# Reading the interface of an antibody Fv with a DUF2922 protein

The target was a DUF2922 domain-containing protein from Lactobacillales.

Target sequence: MLKIKYENGGGTESIEYKSAADFLANQRLEVPDLEDYYKIVDVTLDGKPVELKDKTIIGLYKKFDNEDD

Starting Fv, numbered sequentially along each chain: VH: EVQLVESGGGLVKPGGSLKLSCTASGFSLDRKHMSWVRQTPEKRLEWVAFIGGPDDETYYPDTVKGRFTISRDNAENTLYLQMSSLKSEDTAIYYCARIRLYSFSYWGLGTTLTVSS VL: DIQMTQSPSSLSASLGGRVTITCKASQDIDDILAWYQHKPGKGPRLLIHYASTLQPGIPSRFSGSGSGRDYSFSISNLEPEDVATYYCLQMYEGPSFGAGTKLELK

All structures here were modeled, so every effect on binding is a prediction rather than a measurement.

## The light chain and the target's helical face

The L:Y50S + L:T53L mutant looked, in prediction, like a worse binder than the starting design, our first reference. (L: and H: mark the antibody's light and heavy chains; target residues have no prefix.) In CDR-L2, L:Tyr50 had lain against Lys62, Asp65 and Asn66, hydrogen-bonding to the last, whereas the short serine hardly reached the helix. Leucine turned to Arg28 and gave up L:Thr53's hydrogen bond to Asp65, while L:His49 lost Tyr61. Any of these losses could have contributed.

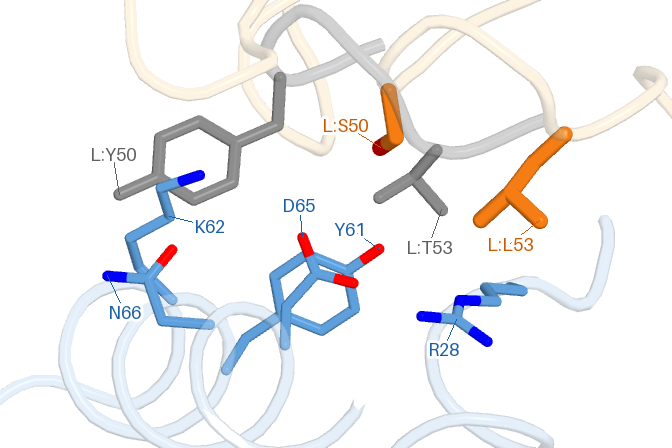
L:Y50S + L:T53L near Arg28, Tyr61, Lys62, Asp65 and Asn66, with old side chains gray, new ones orange and target residues blue. Here and below, any dashes link polar atoms that lie close in one sampled model; the text goes by what most predictions agree on, which may be fewer bonds.

The bottom line on L:T53W + L:P56Q was poorer predicted binding. Tryptophan kept a hydrogen bond to Asp65 and leaned on Tyr61, but L:His49 again lost that tyrosine, perhaps displaced by the bulky ring. Further along CDR-L2, glutamine only grazed Arg28, where proline had sat snugly.

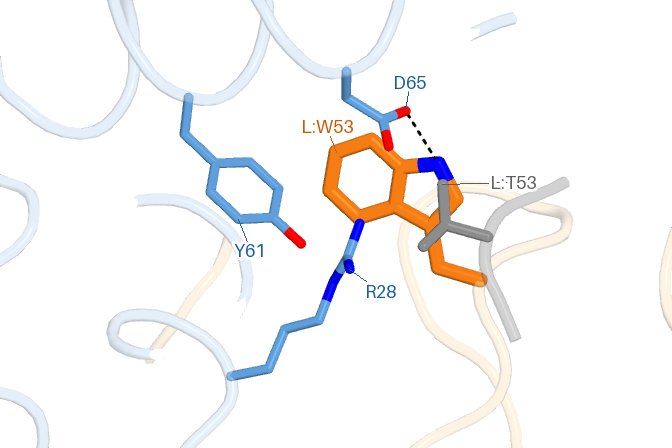
L:T53W beside Arg28, Tyr61 and Asp65.

H:R31M + L:Y50A left modeled binding essentially unchanged, and the reference stood. In CDR-H1, methionine exchanged a backbone hydrogen bond to Tyr37 for packing against it. Alanine surrendered most of L:Tyr50's contacts, while L:Ile32 met Lys62. Either the tyrosine was dispensable or the new contacts compensated.

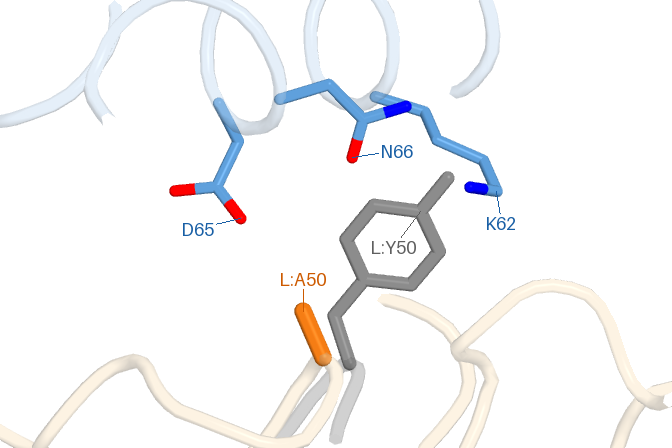
L:Y50A facing Lys62, Asp65 and Asn66.

## Heavy-chain loops at Tyr37 and Ile58

For this binder, H:H33D + H:Y102M was predicted to be neutral, and it was not kept. Aspartate lost the histidine's contact with Tyr37, and H:Arg31 lost its backbone bond there. In CDR-H3, methionine only brushed Ile58, on which the tyrosine ring had rested. A new contact between L:Ile32 and Lys62 may have offset these losses.

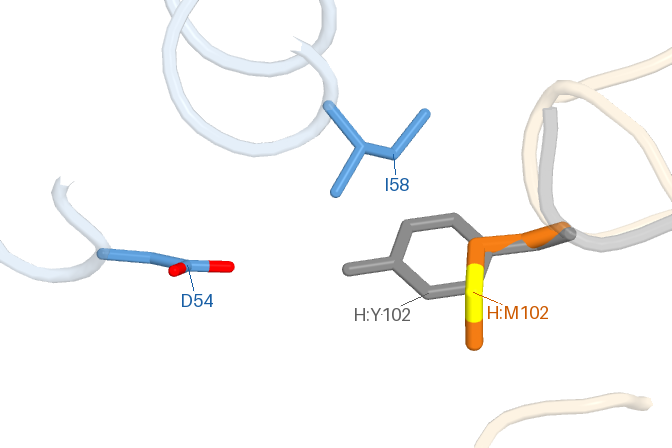
H:Y102M near Asp54 and Ile58.

## CDR-L2 between Arg28 and Asp65

The L:T53I mutant looked like a weaker binder than the reference in the model. Isoleucine is branched like threonine but lacks its hydroxyl, so it touched Arg28 and Asp65 without hydrogen-bonding to the carboxylate. L:His49 also stopped packing against Tyr61. Because this substitution came alone, it suggested that a small polar side chain suited the site.

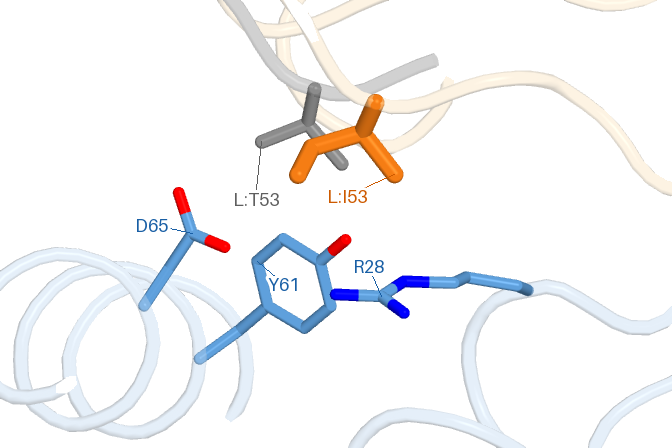
L:T53I with Arg28, Tyr61 and Asp65.

For H:Y106F + L:T53D, the computed verdict was poorer binding. Phenylalanine in CDR-H3 made fuller contact with Glu30. The new aspartate formed a salt bridge with Arg28, but lost the bond to Asp65 and brought negative charge close to Asp65 and Asp69. Repulsion plausibly outweighed the bridge.

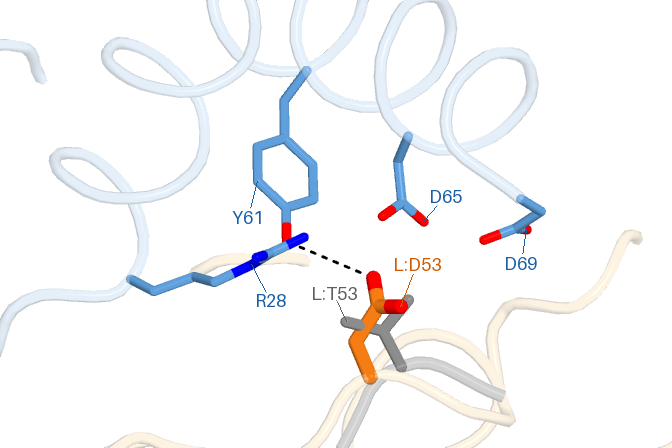
L:T53D among Arg28, Tyr61, Asp65 and Asp69.

H:R31F + L:T53N weakened predicted binding. Phenylalanine rested against Tyr37 but lacked the backbone bond, much as methionine had. Asparagine preserved the hydrogen bond to Asp65 without threonine's packing, hinting that shape mattered alongside polarity, although either substitution could have been responsible.

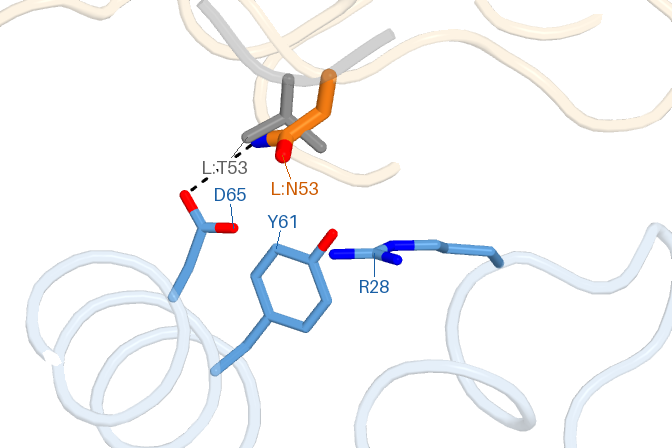
L:T53N alongside Arg28, Tyr61 and Asp65.

## The acidic loop and the neighboring helices

The expected consequence of H:K32L + L:P56F for complex formation was a loss. Leucine in CDR-H1 still touched Glu35 but removed a positive charge beside an acidic loop. Phenylalanine, like glutamine before it, failed to reproduce L:Pro56's fit against Arg28. A new bond from H:Arg98 to the Glu30 backbone apparently did not make up the difference.

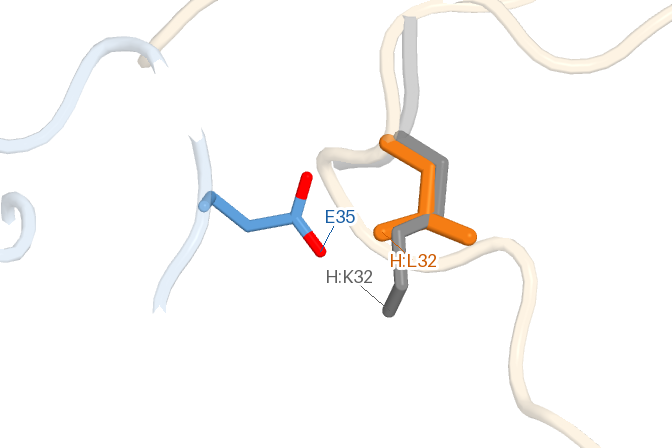
H:K32L next to Glu35.

H:L101I + L:Y50R greatly hindered binding in the prediction. In CDR-H3, H:Leu101 had contacted Tyr61 and bonded through its backbone to Asp36. The mutant could not be placed reliably on the target, so its contacts offered no explanation. Branching near the backbone might have disturbed the loop, or arginine might have repelled Lys62, but both ideas are conjecture.

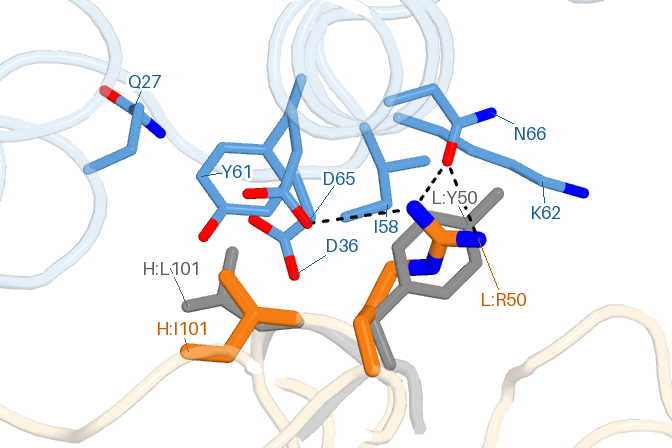
H:L101I + L:Y50R with Gln27, Asp36, Ile58, Tyr61, Lys62, Asp65 and Asn66.

The H:K32R + L:D30Y mutant was modeled as a worse binder than the reference. Arginine gained a salt bridge to Glu35, while tyrosine in CDR-L1 kept the backbone bond to Lys62 but forfeited the salt bridge to it. The lost charge pair may have been worth more than the new one.

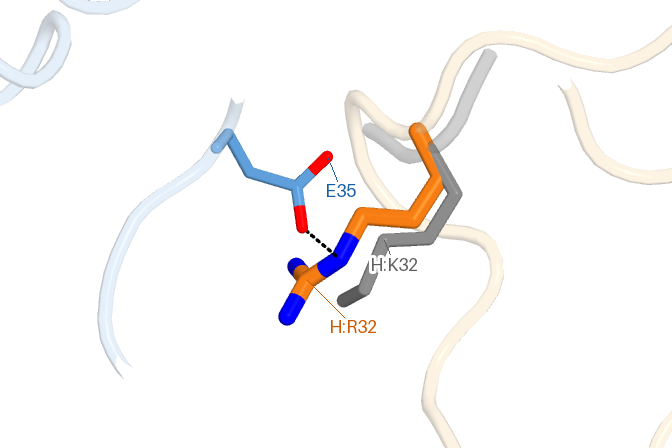
H:K32R next to Glu35.

## The light-chain rim

The bottom line on H:H33D + L:S52R was improved predicted binding, and this mutant became the reference. L:Ser52 in CDR-L2 had scarcely reached Asp69; the longer, positive arginine lay against it and formed a salt bridge. H:Asp33 retained little contact with Tyr37. The bridge was the likelier source of the gain, though neither substitution was tested alone.

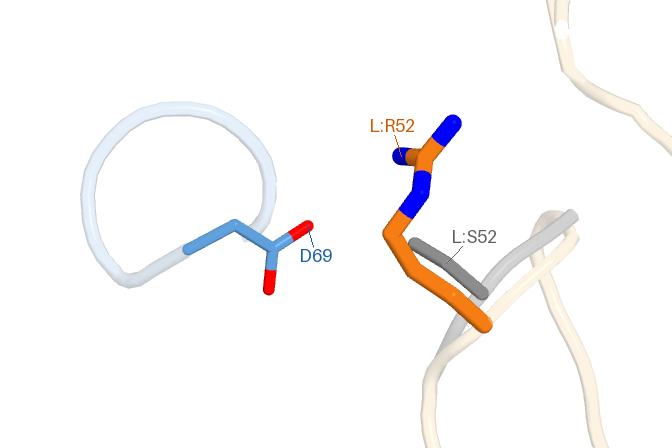
L:S52R beside Asp69.

L:E93D left computed binding about where it was and was not carried forward. Neither acid at this CDR-L3 position made a lasting target contact, so shortening the side chain presumably disturbed little.

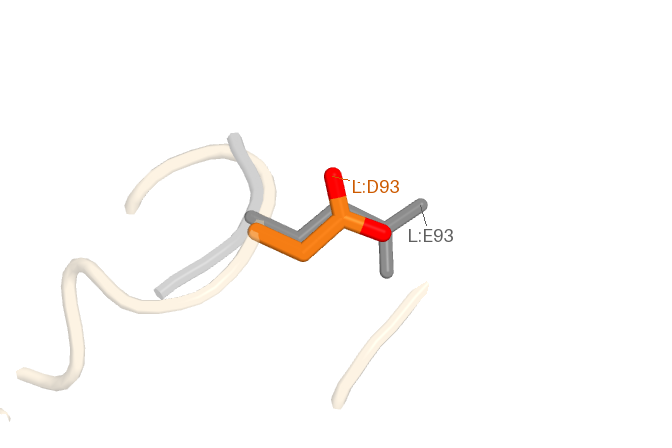
L:E93D, with no target residue near enough to draw.

## Contacts at Glu35, Tyr61 and Asp65

For complex formation, H:R98Q + L:T53G meant a large predicted loss. Glutamine removed the CDR-H3 charge that had paired with Glu35, and glycine removed the hydroxyl that had bonded to Asp65. No dependable arrangement of the complex emerged, so blaming those missing interactions remains an inference.

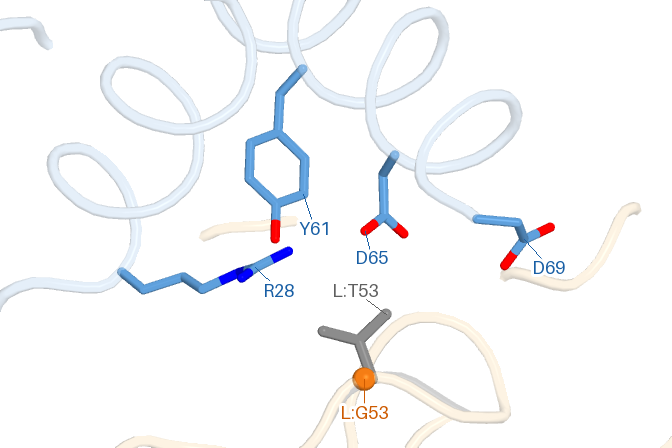
L:T53G with Arg28, Tyr61, Asp65 and Asp69.

For this binder, H:D33L + L:H49D was expected to hinder binding severely. Leucine restored packing against Tyr37. However, the framework residue L:His49 had touched Arg28 and Tyr61 and hydrogen-bonded to the latter, whereas aspartate held neither. L:Pro56 also lost Arg28, suggesting that the histidine supported the surrounding patch.

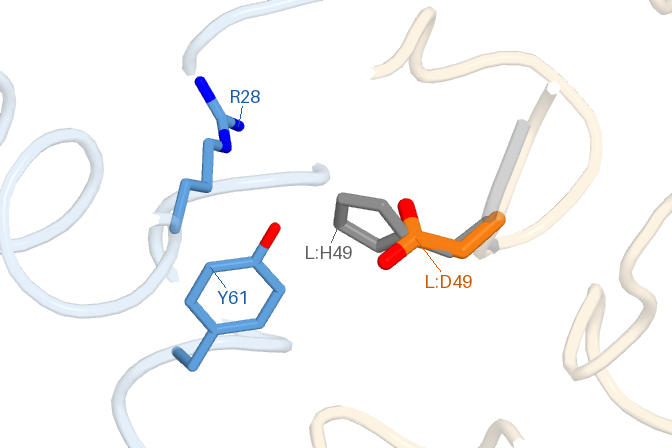
L:H49D near Arg28 and Tyr61.

## CDR-H1 and CDR-H2 around Tyr37

The H:R31G + H:P54K mutant looked like a better binder in the model and became the new reference. Glycine dropped the arginine's bond to the Asn8 backbone but kept its own backbone bond to Tyr37. In CDR-H2, lysine lay against Tyr37 as proline had, and neighboring H:Gly53 gained a backbone bond to that residue. Adding glycine or removing proline may have freed the loops to settle around it.

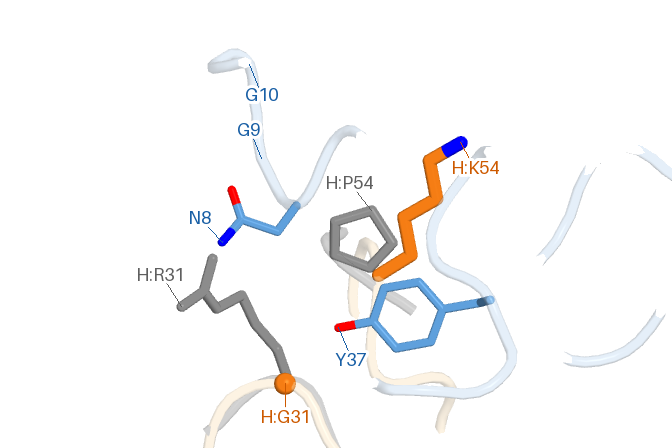
H:R31G + H:P54K near Asn8, Gly9, Gly10 and Tyr37.

## Along the helix from Ile58 to Asn66

The verdict on H:Y102I + L:T53N was much poorer predicted binding. Isoleucine still met Ile58, and asparagine still bonded to Asp65. L:Tyr50 slipped off Asp65, while H:Leu101 gained contact with Gln27. These modest shifts did not explain so large a drop, although L:T53N had also appeared in an earlier unfavorable pair.

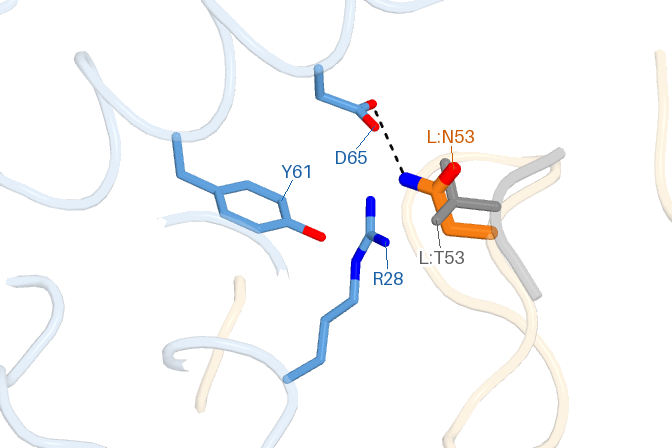
L:T53N shown with Arg28, Tyr61 and Asp65.

H:Y102W strengthened modeled binding and was adopted into the reference. Tyrosine had rested on Ile58, whereas the larger indole spanned Ile58, Tyr61 and Lys62. L:Tyr50 also regained its packing and hydrogen bond with Asn66. The gain belonged to this substitution alone, probably because it buried more of the helix surface.

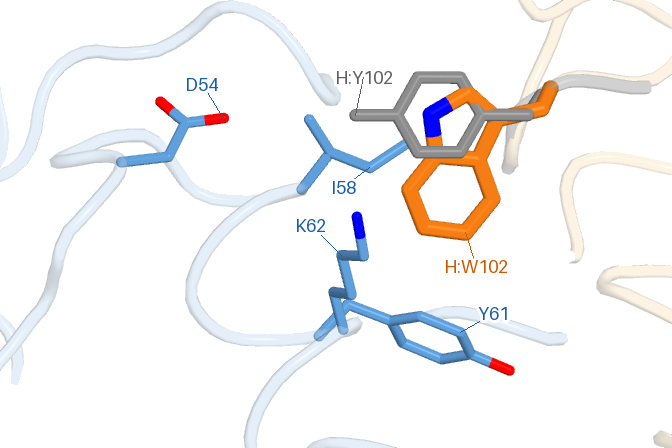
H:Y102W with Asp54, Ile58, Tyr61 and Lys62.

## CDR-H1 beside Val31

H:F27Y made no appreciable difference to predicted complex formation, so the reference stayed. Both rings only skimmed Val31, and the added hydroxyl found no target partner. H:Lys32 gained a salt bridge to Glu35 without evident benefit.

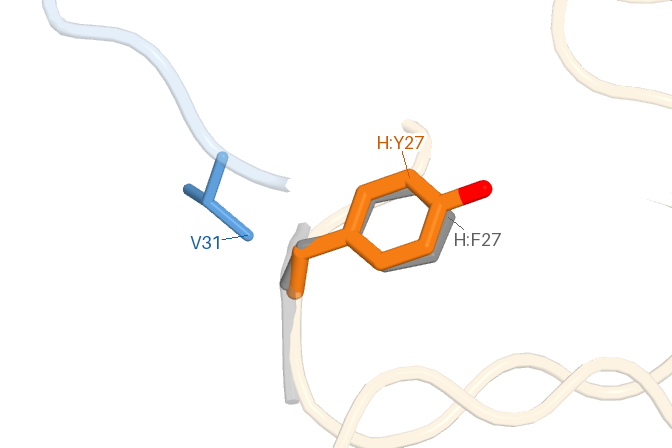
H:F27Y beside Val31.

## The interface as a whole

The best design carried H:R31G + H:H33D + H:P54K + H:Y102W + L:S52R. It was predicted to bind far better than the start, and its interface was modeled with confidence.

Final sequence: VH: EVQLVESGGGLVKPGGSLKLSCTASGFSLDGKDMSWVRQTPEKRLEWVAFIGGKDDETYYPDTVKGRFTISRDNAENTLYLQMSSLKSEDTAIYYCARIRLWSFSYWGLGTTLTVSS VL: DIQMTQSPSSLSASLGGRVTITCKASQDIDDILAWYQHKPGKGPRLLIHYARTLQPGIPSRFSGSGSGRDYSFSISNLEPEDVATYYCLQMYEGPSFGAGTKLELK

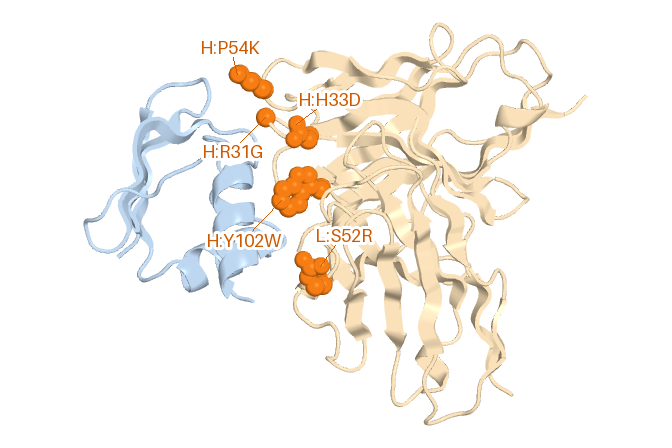
The final complex, with the target pale blue, the binder pale orange and side chains that differ from the start as orange spheres.

On the target's helical face, the predictions favored a broad aromatic side chain, H:Trp102, across Ile58, Tyr61 and Lys62. Around it they favored keeping H:Leu101 and L:His49 at Tyr61, compact L:Pro56 at Arg28, acidic L:Asp30 at Lys62 and small, hydroxyl-bearing L:Thr53 at Asp65. Of these preferences, only the tryptophan and threonine were supported by single substitutions.

At the acidic loop, the favored design paired positive H:Arg98 with Glu35 and H:Arg100, which was never varied, with Asp36. It held Tyr37 through the backbones of H:Gly31 and H:Gly53. Added positive charge at the rim came with caveats: the bridge from L:Arg52 to Asp69 was not among the final model's contacts, and H:Lys54 sat near the like-charged Lys39.

The predictions argued against acids in place of L:His49 or L:Thr53, bulky replacements for L:Thr53 or L:Pro56, and giving up an established salt bridge for a new contact elsewhere.